The starting design was a nanobody that sat against NudF from Lactobacillaceae using all three CDRs and a little framework.

Target: MILAGTSRPKCYLYCTRLTRRRATFCGKLSIVYEMRGLDAVLAPLTNRGKIISEKEVFQGRIFSVSQRQIHTPDGLTVERDVVTHIPAVVVLALTPDRQQALLNVEYRAGINAESYSLPAGLLDPGETALEAAVREVKEETGYVLTQPQAMTQVSTSEGFSSETNTLAWGIVDPNDRGHQHFDRDEFVNSKLVPFTDIVAAVKDGTIHAGQAVAAVTYYLSFLQK

Starting nanobody: QVQLQESGGGLVQAGGSLRLSCAVSGSTFGILYTGWYRQAPGKQREFVASIALGSRLFYRDSVKGRFTISRDNAKNTVYLQMNSLKPEDTAVYYCNANGVDYEEPGAEVDYWGQGTQVTVSS

The two are predicted to dock like this:
Amino acid sequence: MILAGTSRPKCYLYCTRLTRRRATFCGKLSIVYEMRGLDAVLAPLTNRGKIISEKEVFQGRIFSVSQRQIHTPDGLTVERDVVTHIPAVVVLALTPDRQQALLNVEYRAGINAESYSLPAGLLDPGETALEAAVREVKEETGYVLTQPQAMTQVSTSEGFSSETNTLAWGIVDPNDRGHQHFDRDEFVNSKLVPFTDIVAAVKDGTIHAGQAVAAVTYYLSFLQK
Amino acid sequence: QVQLQESGGGLVQAGGSLRLSCAVSGSTFGILYTGWYRQAPGKQREFVASIALGSRLFYRDSVKGRFTISRDNAKNTVYLQMNSLKPEDTAVYYCNANGVDYEEPGAEVDYWGQGTQVTVSS
Repeated sequence: MILAGTSRPKCYLYCTRLTRRRATFCGKLSIVYEMRGLDAVLAPLTNRGKIISEKEVFQGRIFSVSQRQIHTPDGLTVERDVVTHIPAVVVLALTPDRQQALLNVEYRAGINAESYSLPAGLLDPGETALEAAVREVKEETGYVLTQPQAMTQVSTSEGFSSETNTLAWGIVDPNDRGHQHFDRDEFVNSKLVPFTDIVAAVKDGTIHAGQAVAAVTYYLSFLQK
Repeated sequence: QVQLQESGGGLVQAGGSLRLSCAVSGSTFGILYTGWYRQAPGKQREFVASIALGSRLFYRDSVKGRFTISRDNAKNTVYLQMNSLKPEDTAVYYCNANGVDYEEPGAEVDYWGQGTQVTVSS
């Protein structure tokens, strides 16, 4: 799919069923069934909001805050605070038999508490999400992620933040653990644990990091056999 | 749109120094990284250095300790100070700005300058 609004066409994160739009961009195939997307079911509004002006008001370490003036589709002008955030990856790292997965626990300043999660981190410049997945698993846990694959990409708080997380998964050899290498201001405790324990913790709310919940449930729903 | 204009390239002997400049103009909303890539003849474009929001610095391993990236926000300019230059540093150096594509959620956008030649003679 070639997306409007930039001079550079982008590829899909993953393939889905062919749609009429995909058939147009990818050339014609001899396929008799109709291709469908959500816009065939419910079309977006044609008169979307328009950014009139913007001013950066804060620059932090991993995000910035700007104030936008927006002309809304219903004729109002509103001010919105918007966060521009470095994107991240979250990794479900499984043993080959799928019986164990890497679990992290670390202090999270945003909730001022220890939080159970999966290996995760911000993308470095020029790094793909899957390259970041391999790097972050190695740095945080000492394991080597192989066969990395994307599940999907999620927005974390799209009402005000650009932050996206790529949910990825892959394989770690439980017998091949090297040295952990933490960033200087980071401490992470990690361990291979039964995947069923992670699933139970997602179900009962012990794991409440949204991206970790999303990765586990996406895997269970669409990828696990 | 972001516009990027490089300057400061040239010919220098091995062991010498150059300072590249990238003037950044236009709307910078959504930009997360500004930095430098390079491309030698017959090779793929490769990352050199970048400065992120909050002034975090990133370097290709082969240039660490020799190159320093910096930013002057008052001038909207990013610099690459290149010291102890080697013949293998010879390339066209491109300024890059990378960030969020607000017209396609979840996508990124790159802006590129036209490049400036750096040639290091042995």

Numbering runs sequentially along each chain, without an antibody scheme. Every structure and binding effect here was computed, not measured.

The binder's Y33, F47, S50 and F58 gathered around target P125. Its L32 lay on target T84, H85 and I86, and its L53 on Q59, F63 and S64, while CDR3 reached target R68, Q153 and S162. Each mutant was compared with its parent, the best design up to then.

Swapped into the starting design, L53Y and E103D were predicted to impair binding severely. In the parent, L53 had packed on the target in CDR2, while E103 only grazed target R48. The mutant could not be placed reliably, so crowding by tyrosine was only a guess.

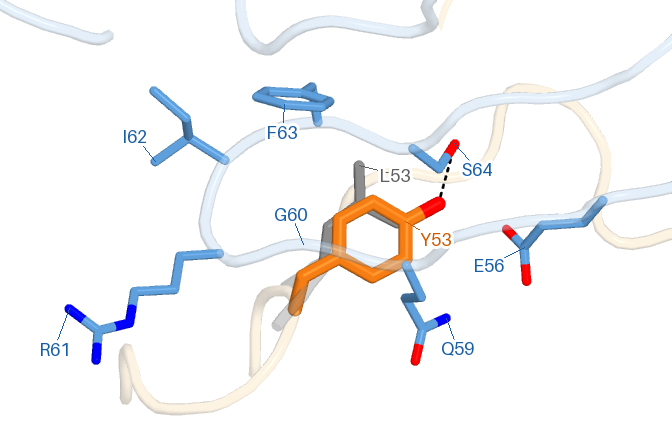
L53Y beside target Q59 to S64, with the old side chain gray, the new one orange and target residues blue. Dashes in these pictures mark polar contacts in a single prediction; the text counts only contacts that most of the models share.

With F29D and L53Y, the modelled binder held the target far less tightly, again without a trustworthy pose. F29 had rested on target E54, S66 and R68, where aspartate might have been repelled by the glutamate. Both mutants shared L53Y, making it suspect, though neither isolated it.

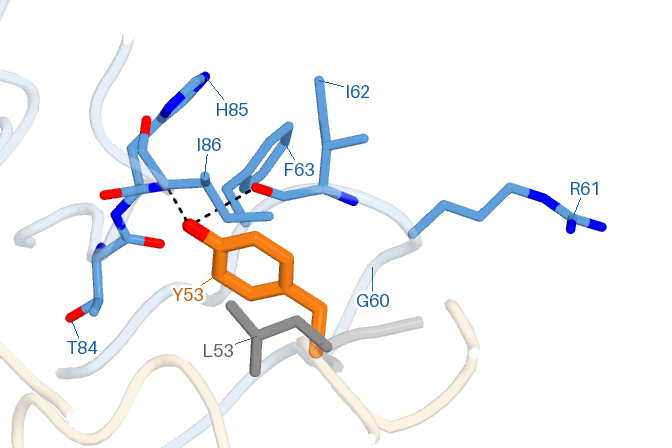
L53Y with target G60 to F63 and T84 to I86.

For Y33L alone, the prediction was much worse binding. The CDR1 tyrosine had packed on target I86 and P125 and hydrogen-bonded to the L123 backbone. Leucine offered neither ring nor hydroxyl, and no convincing pose emerged.

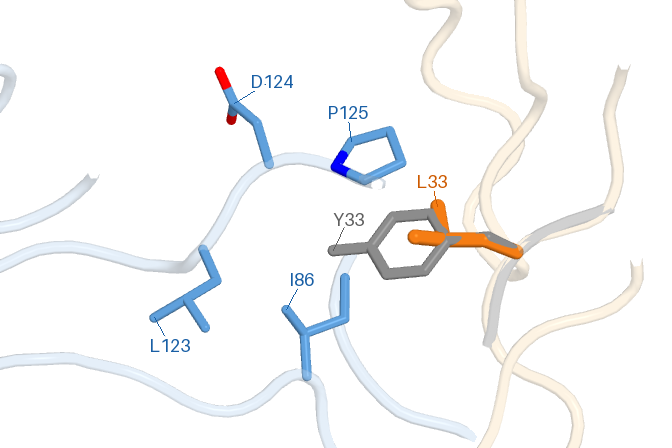
Y33L overlaid on the parent's pose, near target I86 and L123 to P125.

Introduced together, Y33F and E103D boosted predicted binding, and both were kept. F33 lost the hydrogen bond but still packed on target I86 and P125, suggesting that the ring was what leucine had lacked. D103 formed a salt bridge with target R48, though either mutation could have supplied the gain.

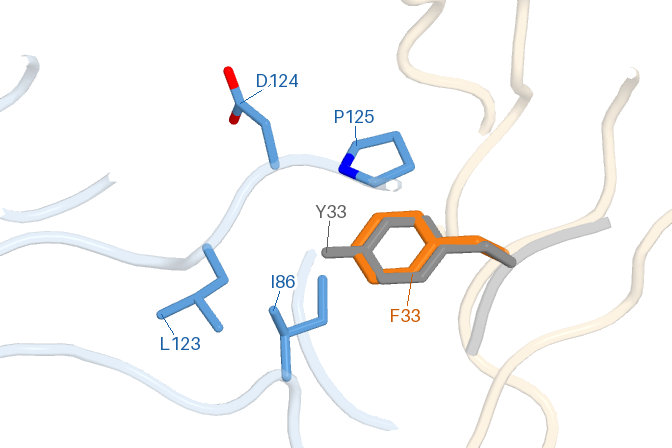
Y33F beside target I86, L123, D124 and P125.

With N98Y and G106Q in CDR3, the binder was expected to bind more tightly, and this mutant became the parent. N98 had made no lasting contact, whereas Y98 packed on target P87. G106 had only brushed target Q153 and T164, whereas Q106 hydrogen-bonded to S155. Binder E108 also gained a hydrogen bond to target T164. Both larger side chains plausibly reached unused surface.

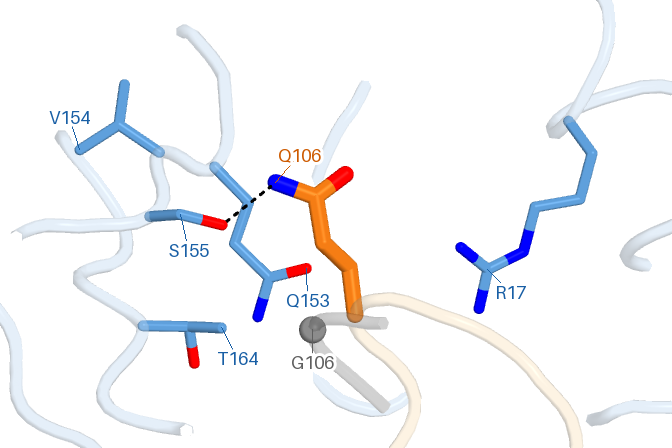
G106Q among target R17, Q153, V154, S155 and T164.

Next came F58L and Y98F, for which computed binding worsened. F58, in CDR2, had covered target D124 and P125, but leucine reached only P125. F98 still packed on target P87, so the lost ring at 58 seemed the likelier cause.

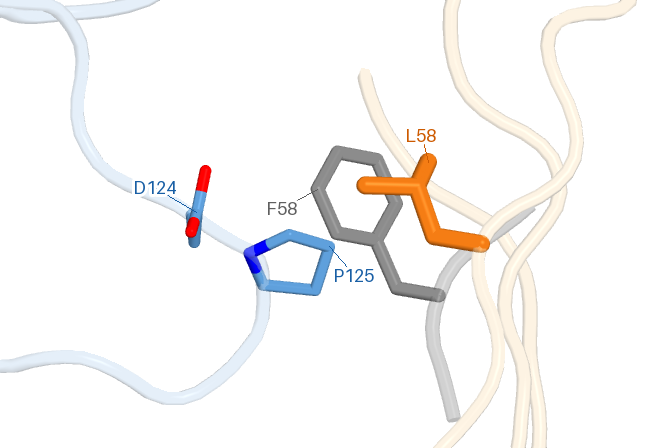
F58L next to target D124 and P125.

Placed in the parent, F29R and D103W sharply weakened predicted binding. R29 packed on target E54 as F29 had, without forming a salt bridge. D103 had by now only skimmed target R48, while W103 packed on I51. The pose shifted, and binder L53, Y98 and V100 lost contact with target I62, P87 and S162 respectively, which probably outweighed the new packing.

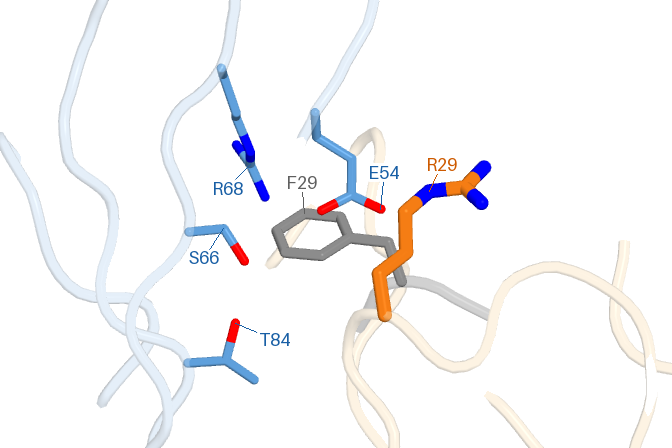
F29R near target E54, S66, R68 and T84.

With F58K and E108W, the binder was modelled as binding far more weakly. The mutations removed the ring lying on target D124 and P125 and the glutamate bonded to T164. Lysine might have paired with D124, but without a dependable pose the contacts could explain nothing further.

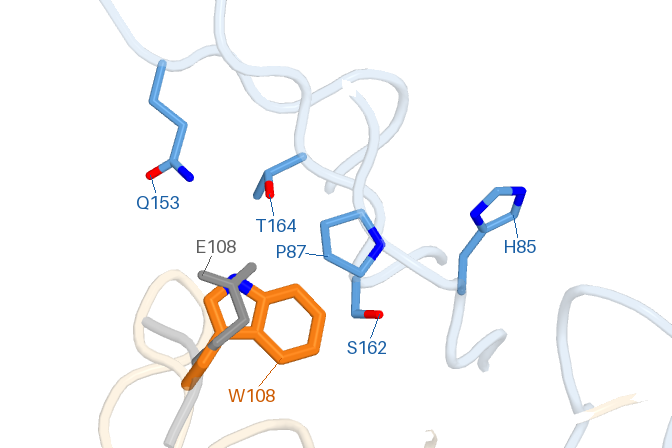
E108W with target H85, P87, Q153, S162 and T164.

For E108H on its own, predicted binding improved, and the mutation was carried forward. This CDR3 position traded its hydrogen bond to target T164 for packing on P87, and binder Y102 gained a hydrogen bond to target R68. A compact ring apparently suited the proline's nonpolar surface better than a carboxylate did.

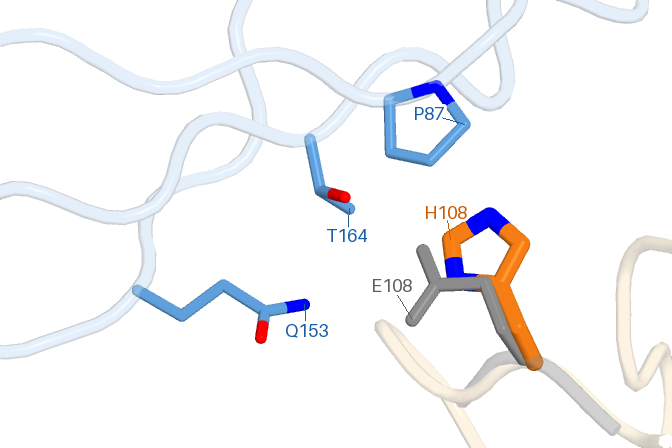
E108H beside target P87, Q153 and T164.

Added to that parent, L53I and Q106L left predicted binding about the same and were not kept. I53 retained leucine's contacts with target I62, F63 and I86 and added S64. L106 lost one of glutamine's hydrogen bonds to target Q153 but packed on Q153, S155 and T164. Binder G54 and R56 lost their bonds to the backbone of target G60 and R61, so gains and losses may have cancelled.

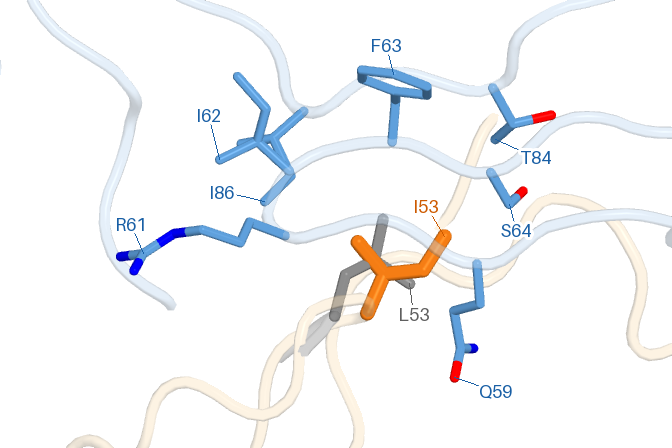
L53I among target Q59, R61 to S64, T84 and I86.

With G54E and Q106M, the binder was predicted to bind more tightly, and both mutations stayed. Binder E54, in CDR2, kept glycine's backbone hydrogen bond to target G60, added one to Q59 and packed on both. M106 gave up glutamine's hydrogen bonds to target Q153 for packing on Q153, V154 and T164. Closer packing at either position could have accounted for the result.

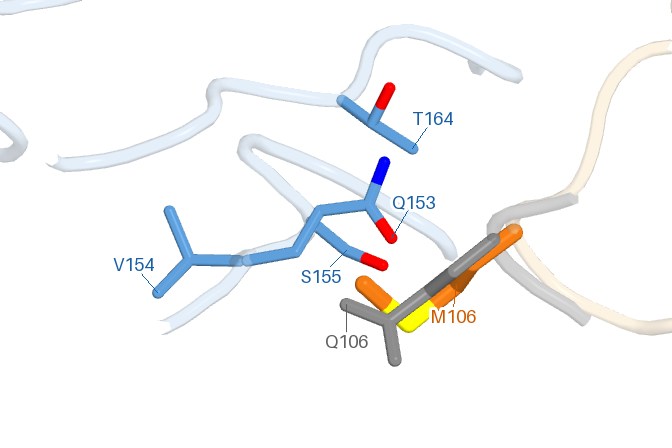
Q106M against target Q153, V154, S155 and T164.

Then came L53I and M106L, and computed binding worsened. I53 lost leucine's packing on target R61, I62, F63 and I86, resting instead on S64 and T84, and binder E54 lost its bond to target G60. L106 touched target S155 rather than V154. The same two residues had been tolerated earlier, so their effect seemed to depend on context and on which side chains they replaced.

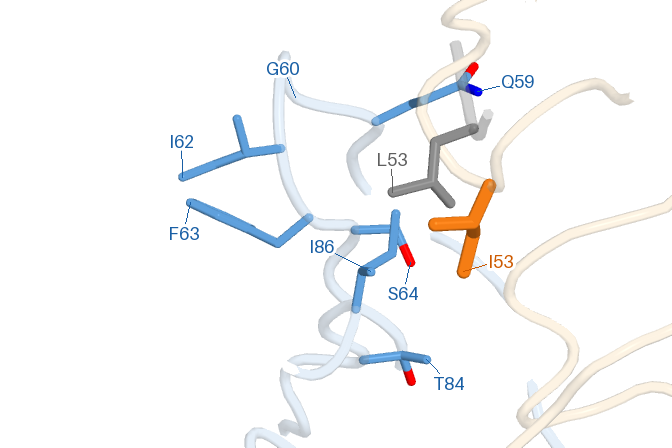
L53I near target Q59, G60, I62 to S64, T84 and I86.

Swapped into the parent, S50M and D103L impaired predicted binding. M50 packed on target P125 as serine had, and L103 made a backbone hydrogen bond to R48, which D103 had scarcely reached. However, binder Y37, F47 and Y98 lost their contacts with target G126, P125 and P87 respectively. Methionine may have crowded its neighbours around P125.

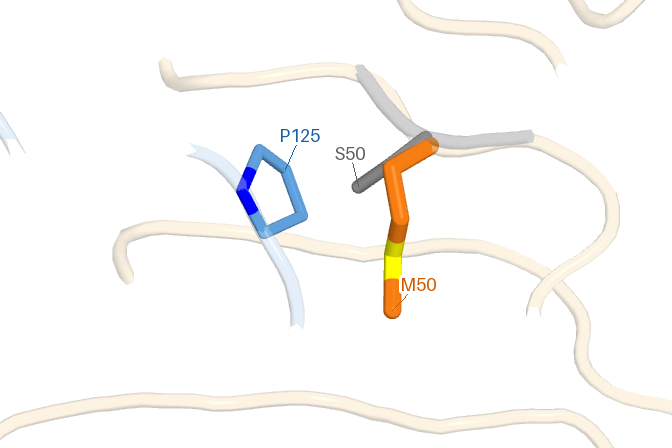
S50M beside target P125.

With F33L and F58Q, the modelled binder bound far less tightly and had no credible pose. Both phenylalanines had packed on target D124 and P125, and F33 on I86 too. This agreed with the earlier mutants lacking either ring.

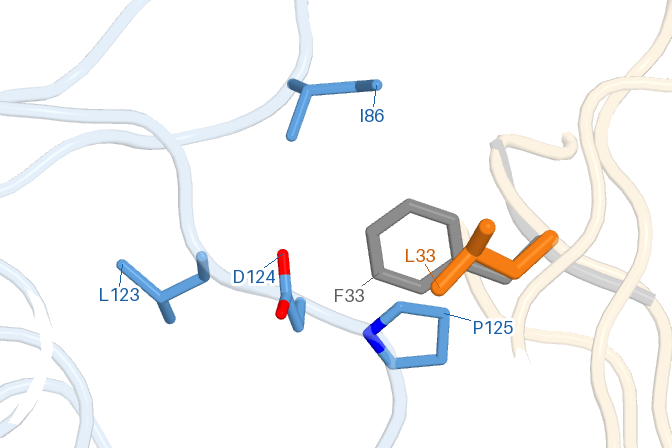
F33L overlaid on the parent's pose, near target I86 and L123 to P125.

The best design was therefore the G54E and Q106M mutant, carrying Y33F, G54E, N98Y, E103D, G106M and E108H relative to the start. Its interface was modelled with confidence, and its predicted binding was far better than the starting design's.

Final nanobody: QVQLQESGGGLVQAGGSLRLSCAVSGSTFGILFTGWYRQAPGKQREFVASIALESRLFYRDSVKGRFTISRDNAKNTVYLQMNSLKPEDTAVYYCNAYGVDYDEPMAHVDYWGQGTQVTVSS

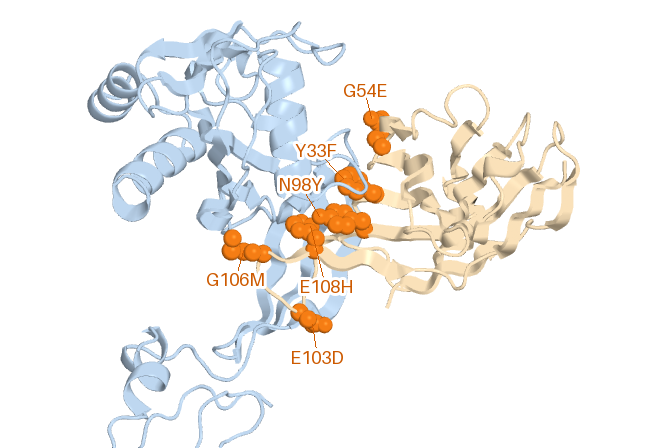
The whole final complex, with the target pale blue, the binder pale orange and the changed side chains as orange spheres.

Overall, the predictions favored aromatic rings at binder positions 33 and 58 over target D124 and P125, with F47 and a small S50 alongside. They favored leucine at 53 against target Q59 to F63, next to a residue 54 that kept its backbone bond to G60. In CDR3, the preferred residues were tyrosine at 98 and histidine at 108 on target P87, and methionine at 106 across Q153, V154 and T164. Binder L32 and Y102 also carried contacts but were never varied.

The clearest thing to avoid was losing the ring at 33, followed by losing the one at 58. Tyrosine at 53, charge at 29, methionine at 50, large hydrophobic residues at 103 and tryptophan at 108 were also disfavored, although each was seen only alongside another mutation.